# A minibinder on the helix–loop–helix surface of arsenate reductase

The surface this binder covers runs along a helix, through a loop and onto another helix, mixing hydrophobic side chains with charged ones. It belongs to arsenate reductase from Flavobacteriaceae, and the binder is a helical protein of 90 residues. All structures and binding outcomes here are computational estimates, and none has been measured.

Target sequence: MIVIYHNPDSKNSNSCLEILETSKHDTQKIKYQDKPLDAIKLQKIINILKISPLEIIRTNEPLWKEKFEHLIKSGVEFTDQEYIEIMIEHQELIERPIVINGQKAVIGKQSKKIFEISS

Starting binder: MSRMARLVLRFDRIKRMIREGEYGDLQAELMFRSAQRAKAKLERMIANGPSPEDAGGAVALAERVFARLEDHMEEGERYFAELRRRRARQ

The two are predicted to dock like this:
């Protein structure tokens, strides 16, 4: 079963969802407004993706620029867990789509690699 | 008193202010955690002497982080003081 965490307002997320809907794989669709990611689930996703939590954050979002960008530029350092806390509090900061098939995942622009995880 | 020791005392004052105030936002809490890590590094340097990696950077970082946290708390105090004045006039 393939799980997709999608944002209906994102063209990348909608394009990815359309590809999955035409595939023969069973797909669970999760809108972040209906079922926000929790810390345990997000940590698992990050572990599968093998990237830092900061790479998942949509740093072009006004909320990020308003509340967090200047702190990082001034030298404040956040731990990986603290970045996760920020994303859990502010779900709109989490890059989507996130597509998971077992121990494989793709995110954002990498959703074009969806065929690499569907087997 | 050394510069590092003064910074440790400065953080202890910030910590007391936080216990007396309310921090309802994640931003303030994360800034405080970052400041705690900066203070802990200063304490290790006081106890053990600085390593080459520590020289010149840890003190400046602590100063920036503590100043940012103090500014954030001061902004919050002004906001709540204004709310109290408005309610008192009602």
């Amino acid at each position: 079963m393939i799980v997709i965490y999608h944002n209906p307002d994102s063209k990348n997320s909608n394009s990815c969802l359309e590809i999955l809907e035409t595939s023969k794989h069973d797909t669970q669709k999760i809108k972040y407004q209906d079922k926000p990611l929790d810390a345990i689930k997000l940590q698992k996703i990050i572990n599968i993706l093998k990237i830092s939590p900061l790479e998942i954050i949509r740093t072009n979002e006004p909320l990020w620029k308003e509340k967090f960008e200047h702190l990082i530029k001034s030298g404040v350092e956040f731990t990986d867990q603290e970045y996760i806390e920020i994303m859990i509090e502010h779900q709109e900061l989490i890059e989507r789509p996130i597509v998971i098939n077992g121990q494989k995942a793709v995110i954002g622009k990498q959703s074009k690699k969806i065929f690499e995880i569907s087997s | 008193m050394s510069r590092m020791a003064r910074l440790v005392l400065r953080f202890d004052r910030i910590k007391r202010m936080i216990r007396e105030g309310e921090y309802g936002d994640l931003q303030a809490e994360l800034m405080f955690r970052s400041a705690q890590r900066a203070k802990a590094k200063l304490e290790r340097m006081i106890a053990n002497g600085p390593s080459p990696e520590d020289a010149g950077g840890a003190v400046a970082l602590a100063e920036r982080v503590f100043a940012r946290l103090e500014d954030h708390m001061e902004e919050g105090e002004r906001y709540f003081a204004e709310l109290r004045r408005r309610r008192a006039r009602q």

Each step is compared with the parent sequence, the best design up to that point. Replacements are always in the binder, and they carry forward only when the variant improves on its parent.

## The second helix and positions without target contacts

How is Leu26→Phe expected to bind relative to the parent sequence? Binding is likely improved, and Phe26 is kept. On the binder's second helix, leucine rests against the target's Ile86 and Glu89. Phenylalanine keeps both contacts and also reaches Glu85, probably because its broad ring covers more of the helix face.

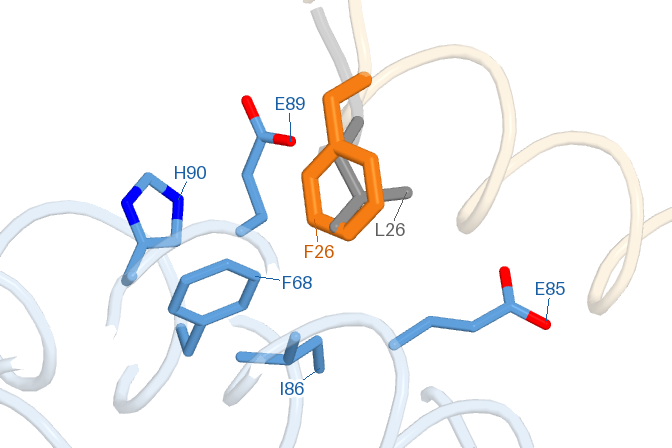
Leu26→Phe beside target Phe68, Glu85, Ile86, Glu89 and His90, with the old side chain gray, the new one orange and target residues blue. Here and below, any dashes link polar atoms that lie close in one sampled model; the text counts only contacts that most of the models share.

Does Leu42→Val leave predicted binding intact? Yes, it even improves it, so Val42 joins the parent sequence. Neither side chain at this second-helix position touches the target steadily. The contacts offer no explanation, though the binder's internal packing might be involved.

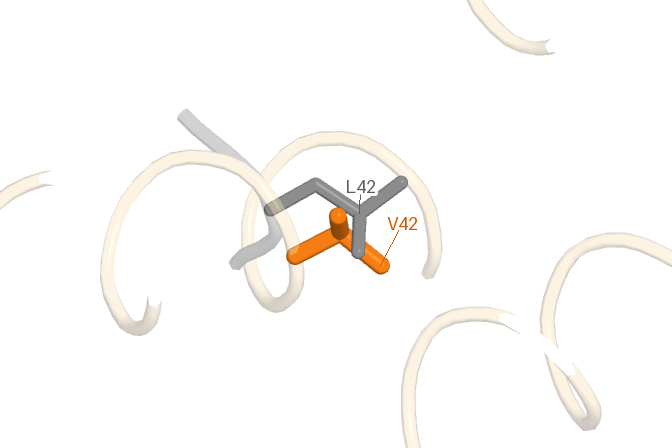
Leu42→Val, with no target residue close enough to draw.

Does Glu70→Ala, in the third helix, raise, lower or preserve predicted binding? It lowers it sharply. Here too, neither residue has a steady target contact, so the cause is unclear. A position can evidently matter to the prediction without touching the target.

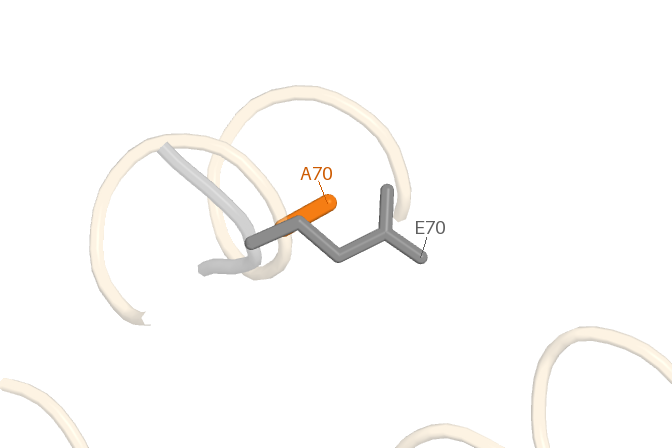
Glu70→Ala, with no target residue in range.

## The middle of the interface

Does the Gln27→Lys/Leu30→Asp variant gain or lose predicted affinity? It loses a great deal, and no reliable binding arrangement emerges. In the parent, Gln27 hydrogen-bonds to the backbone of target Lys67, while Leu30 sits against target Phe78, Glu82 and Ile86. Lysine near a lysine and aspartate in a partly hydrophobic, acidic site both look unfavorable, but their effects cannot be separated.

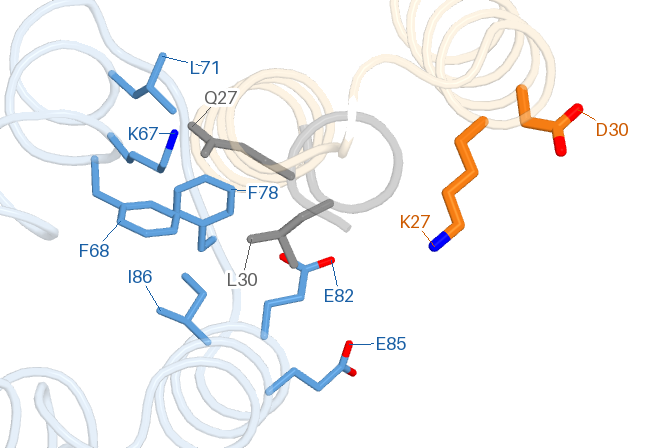
Gln27→Lys/Leu30→Asp laid onto the earlier pose, near target Lys67, Phe68, Phe78, Glu82 and Ile86.

What would you expect Arg33→His to do to binding strength? It probably weakens it greatly. Arginine lies against target Glu82 and forms salt bridges with both Glu82 and Glu85. Histidine, shorter and mostly uncharged at neutral pH, only grazes Glu82, which suggests that this acidic pair calls for reach and positive charge.

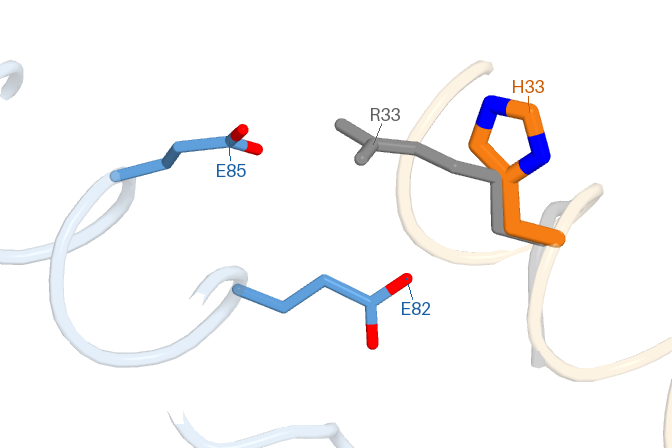
Arg33→His beside target Glu82 and Glu85.

## Along the target's loop

What is the expected outcome of Val65→Tyr in the third helix? Binding is likely much impaired. Valine touches target Val76, and tyrosine adds Leu71. Elsewhere, however, binder Arg33 loses its packing and salt bridge with target Glu82, and binder Arg68 trades target Ser74 for His70. The bulky ring may nudge the binder away from more valuable contacts.

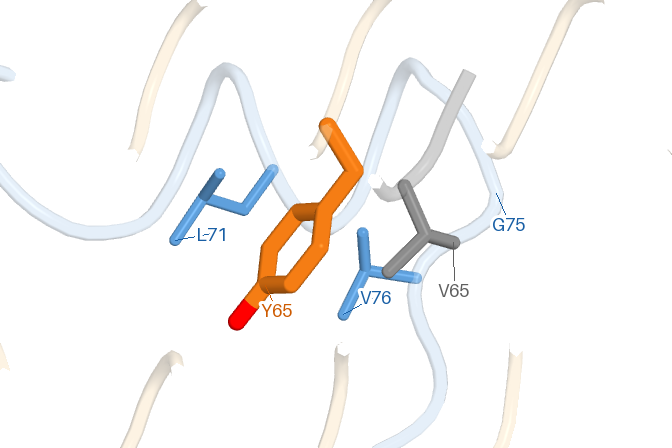
Val65→Tyr beside target Leu71, Gly75 and Val76.

Does predicted binding survive Ser34→Glu? No, it is severely impaired, and the model cannot place the binder with confidence. The small serine hydrogen-bonds to the backbone of target Glu77. Glutamate plausibly crowds this close approach while bringing negative charge toward an acidic residue.

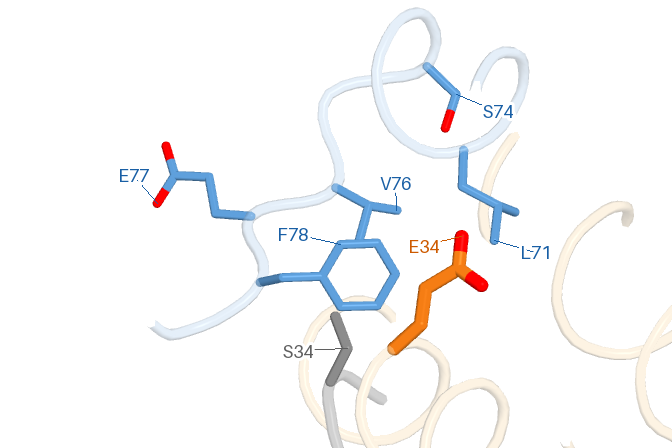
Ser34→Glu beside target Leu71, Ser74, Val76, Glu77 and Phe78.

## The faces of the target's helices

Will Leu30→Ala raise, lower or preserve modelled binding? It lowers it steeply, leaving no dependable pose. Alanine's methyl group is presumably too short to fill leucine's place against target Phe78, Glu82 and Ile86. Made alone, this replacement shows that position 30 is sensitive even when no charge is introduced.

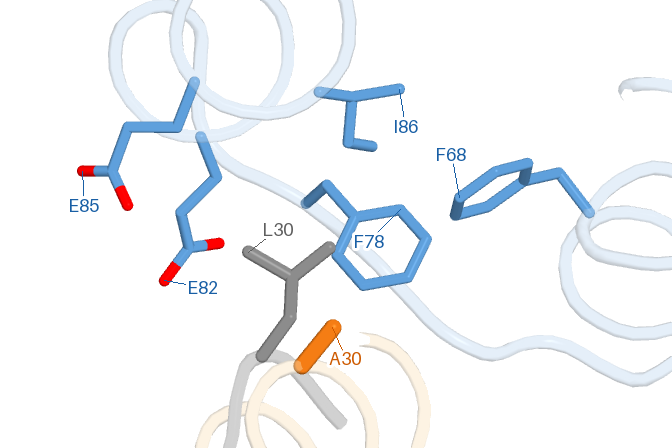
Leu30→Ala laid onto the earlier pose, near target Phe68, Phe78, Glu82, Glu85 and Ile86.

Is affinity predicted to rise or fall with Gln27→Glu? It falls. Glutamate forms a salt bridge with target Lys67, touches Phe68 and hydrogen-bonds to His90, but glutamine's bond to the Lys67 backbone disappears. Binder Arg68 also gives up packing on target Leu71 and gains a hydrogen bond to His70. Glutamine's amide can donate a hydrogen bond where a carboxylate cannot, and that may outweigh the new charge pair.

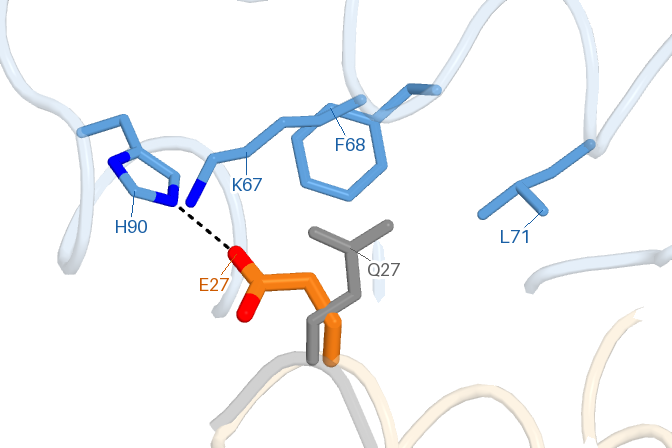
Gln27→Glu beside target Lys67, Phe68, Leu71 and His90.

What might the reversal Phe26→Leu do to the strength of binding? It probably weakens it considerably. Leucine still touches target Glu85 and Glu89 but loses Ile86, and a new contact between binder Gln27 and target Leu71 does not compensate. As in the opening step, the model prefers phenylalanine.

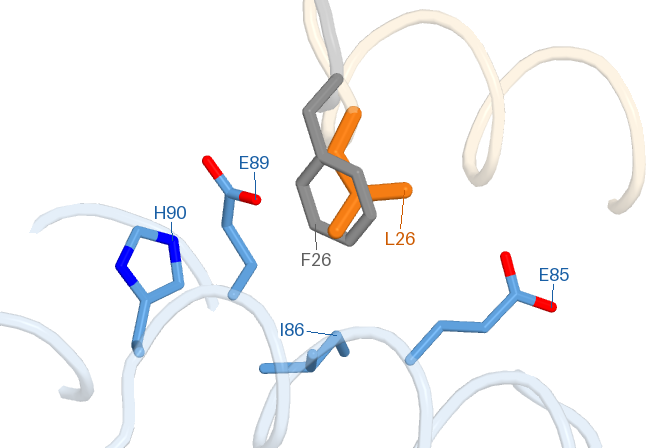
Phe26→Leu beside target Glu85, Ile86, Glu89 and His90.

How should Gln27→Pro compare with the parent sequence? Binding is likely far poorer, with no trustworthy placement on the target. Proline cannot reproduce glutamine's hydrogen bond to the backbone of target Lys67, and it may also distort the binder's second helix.

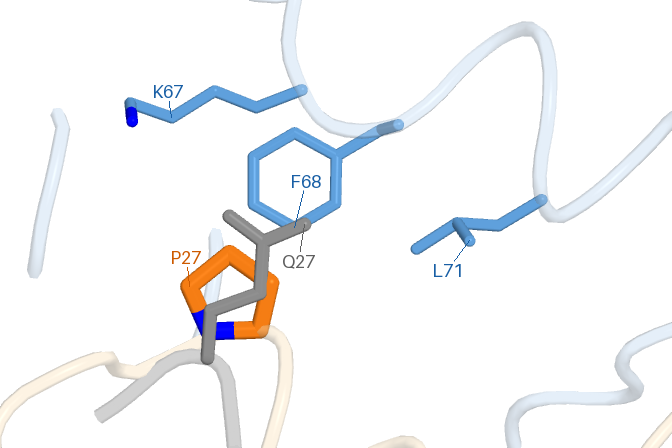
Gln27→Pro beside target Lys67, Phe68 and Leu71.

Does Phe26→Glu leave modelled binding intact? No, it does heavy damage, and the binder finds no convincing pose. The ring that covers target Glu85, Ile86 and Glu89 gives way to a carboxylate, which those two glutamates would be expected to repel.

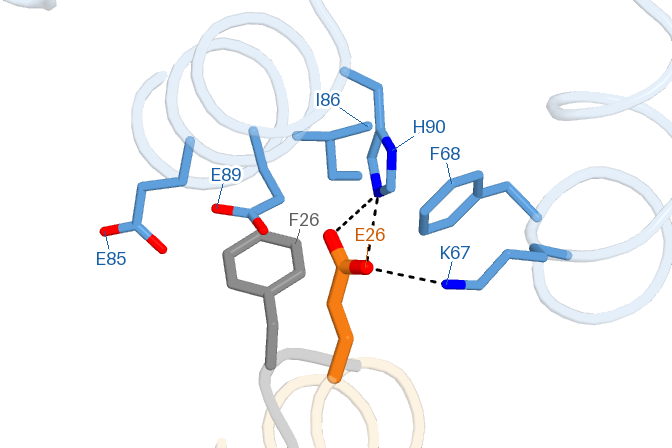
Phe26→Glu beside target Lys67, Phe68, Glu85, Ile86, Glu89 and His90.

## Loops on both partners

Is Ser34→Tyr predicted to raise, lower or preserve binding? It lowers it. Tyrosine lies against target Val76 and Glu77, but serine's hydrogen bond to the Glu77 backbone is gone, as is that of binder Arg37. Binder Arg33 and Val65 stop packing against target Glu82 and Val76, respectively, while Leu30 and Arg68 pick up target Phe68 and His70. Together with the glutamate result, this suggests that a small hydrogen-bonding residue fits best.

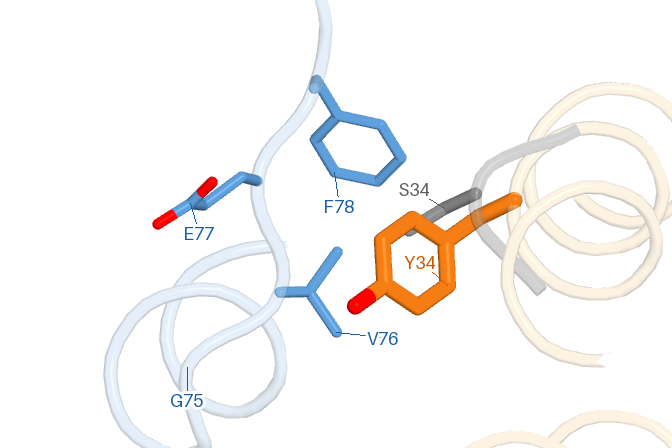
Ser34→Tyr beside target Gly75, Val76, Glu77 and Phe78.

Would Gly24→Ser/Ser51→Ala gain or lose predicted affinity? It gains, and both replacements are kept. These loop positions have no steady target contact before or after, yet the binder shifts. On its first helix, Arg10 now touches target Gly75 and forms a salt bridge with Glu77, and Arg13 hydrogen-bonds to the backbone of target Ser74. Binder Leu61 and Arg64 let go of Gly75 and Ser74, and Arg33 stops packing against target Glu82 while retaining its salt bridges. Altered loop shape might cause the shift, but neither replacement can be credited alone.

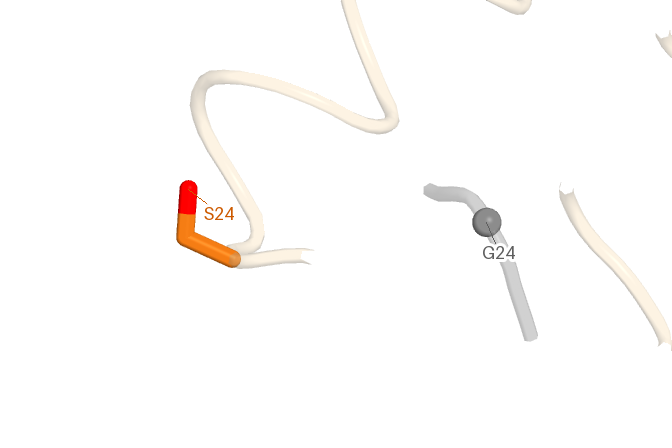
Gly24→Ser, with the old binder laid onto the new pose and no target residue near enough to draw.

## Around the target's acidic helix

What would you expect of Leu30→Tyr/Arg37→Lys? It probably weakens binding drastically, and the binder's position becomes uncertain. Leu30 normally nestles against target Phe78, Glu82 and Ile86. Arg37 hydrogen-bonds to the backbone of target Glu77, touches Thr79 and pairs with Glu82. Tyrosine may be too large, or lysine unable to bridge so many partners, and this step cannot tell which.

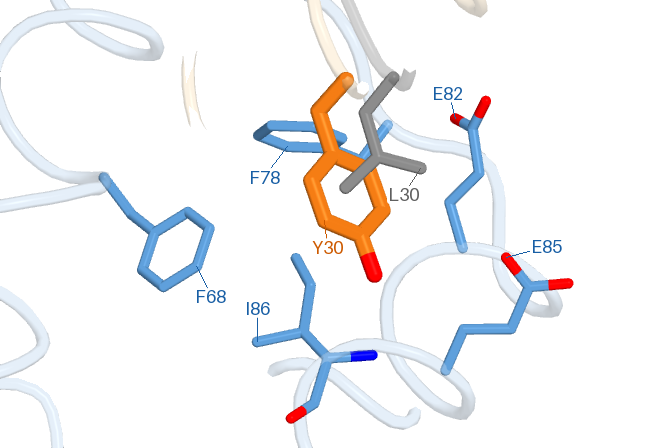
Leu30→Tyr beside target Phe68, Phe78, Glu82, Glu85 and Ile86.

How is Phe26→His/Arg33→Lys expected to fare against its parent? Binding is likely much reduced. Phe26 now spans target Phe68, Glu85, Ile86 and Glu89, whereas histidine touches and hydrogen-bonds to Glu89 alone. Lysine, despite its positive charge, loses arginine's salt bridges to target Glu82 and Glu85 and scarcely reaches Glu82. Either loss could contribute.

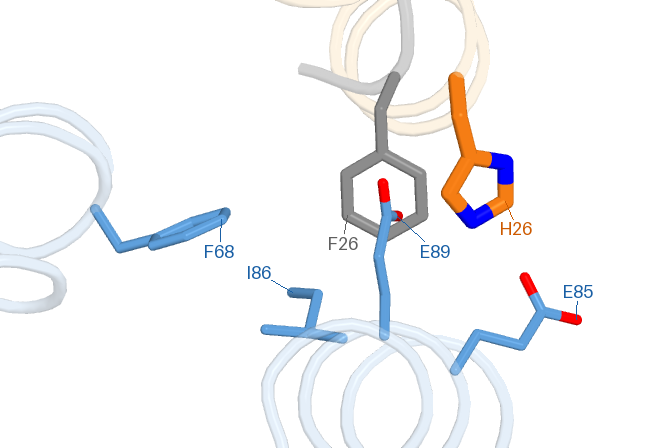
Phe26→His beside target Phe68, Glu85, Ile86 and Glu89.

Does Phe26→Ala preserve predicted binding? No, it impairs it. Alanine retains none of the ring's steady contacts with target Phe68, Glu85, Ile86 and Glu89. The drop is milder than with leucine, which the contacts do not explain. The parent differs between those steps, so they establish no simple rule about size.

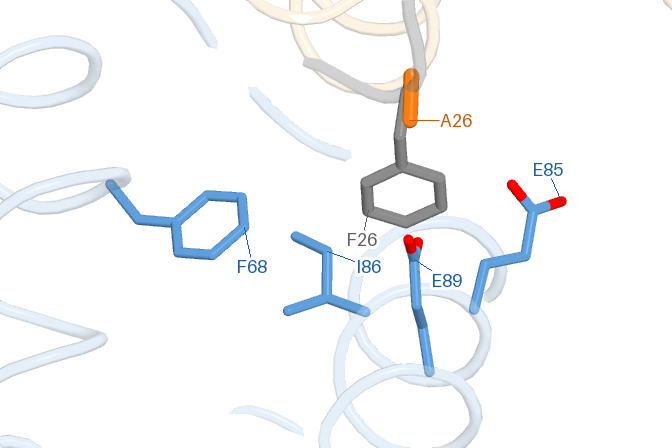
Phe26→Ala beside target Phe68, Glu85, Ile86 and Glu89.

In the shifted pose, does Arg33→His raise, lower or preserve predicted binding? It again lowers it sharply, this time leaving no credible arrangement. The likely reason is once more the loss of arginine's salt bridges to target Glu82 and Glu85.

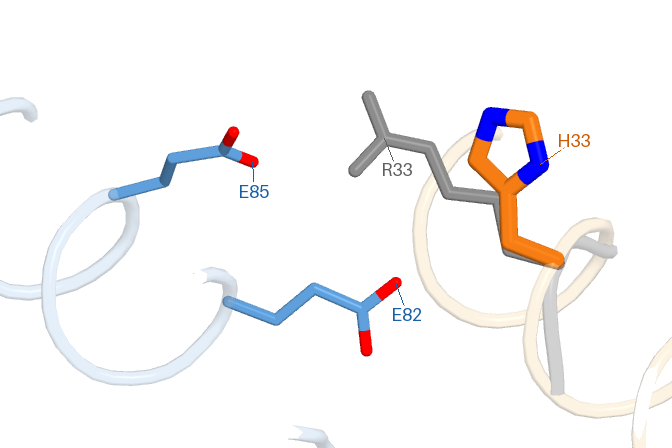
Arg33→His in the newer parent, beside target Glu82 and Glu85.

## What this surface asks of a binder

The best design carries Gly24→Ser/Leu26→Phe/Leu42→Val/Ser51→Ala. It is predicted to bind far better than the starting binder, with a confidently modelled interface.

Final binder: MSRMARLVLRFDRIKRMIREGEYSDFQAELMFRSAQRAKAKVERMIANGPAPEDAGGAVALAERVFARLEDHMEEGERYFAELRRRRARQ

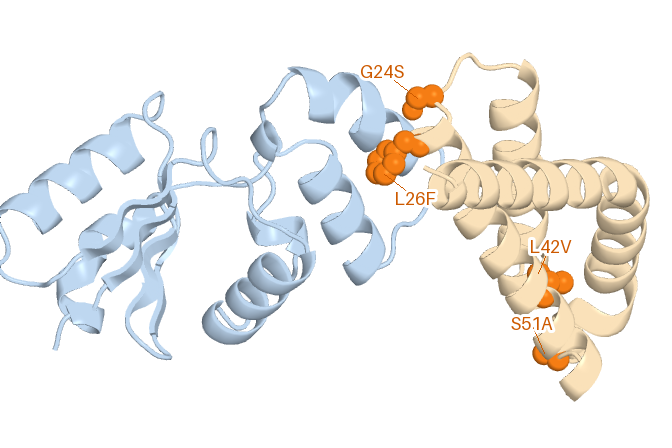
The whole final complex, with the target pale blue, the binder pale orange and side chains that differ from the start as orange spheres.

The predictions favor an interface built on the binder's second helix. Position 26 does best with phenylalanine, spread over target Phe68, Glu85, Ile86 and Glu89, and position 30 with a medium hydrophobic side chain, leucine, against target Phe78, Glu82 and Ile86. Arginine at 33 serves target Glu82 and Glu85. Glutamine at 27 and a small serine at 34 supply hydrogen bonds to the backbone of target Lys67 and Glu77. Binder Arg37 links the target's loop to Glu82, although it is never replaced alone.

Around this core, the binder's Arg10, Arg13, Ile14 and Met17 meet the target from Ser74 to Glu77, and its Tyr23 and Met31 cover target Leu71. These contacts are modelled but not probed by any replacement.

The predictions argue against negative charge at binder positions 26, 27 and 34, proline at 27, histidine at 33, alanine at 26, 30 or 70, and bulky tyrosine at 34 or 65. They favor preserving the existing salt bridges and backbone hydrogen bonds over adding contacts that displace them.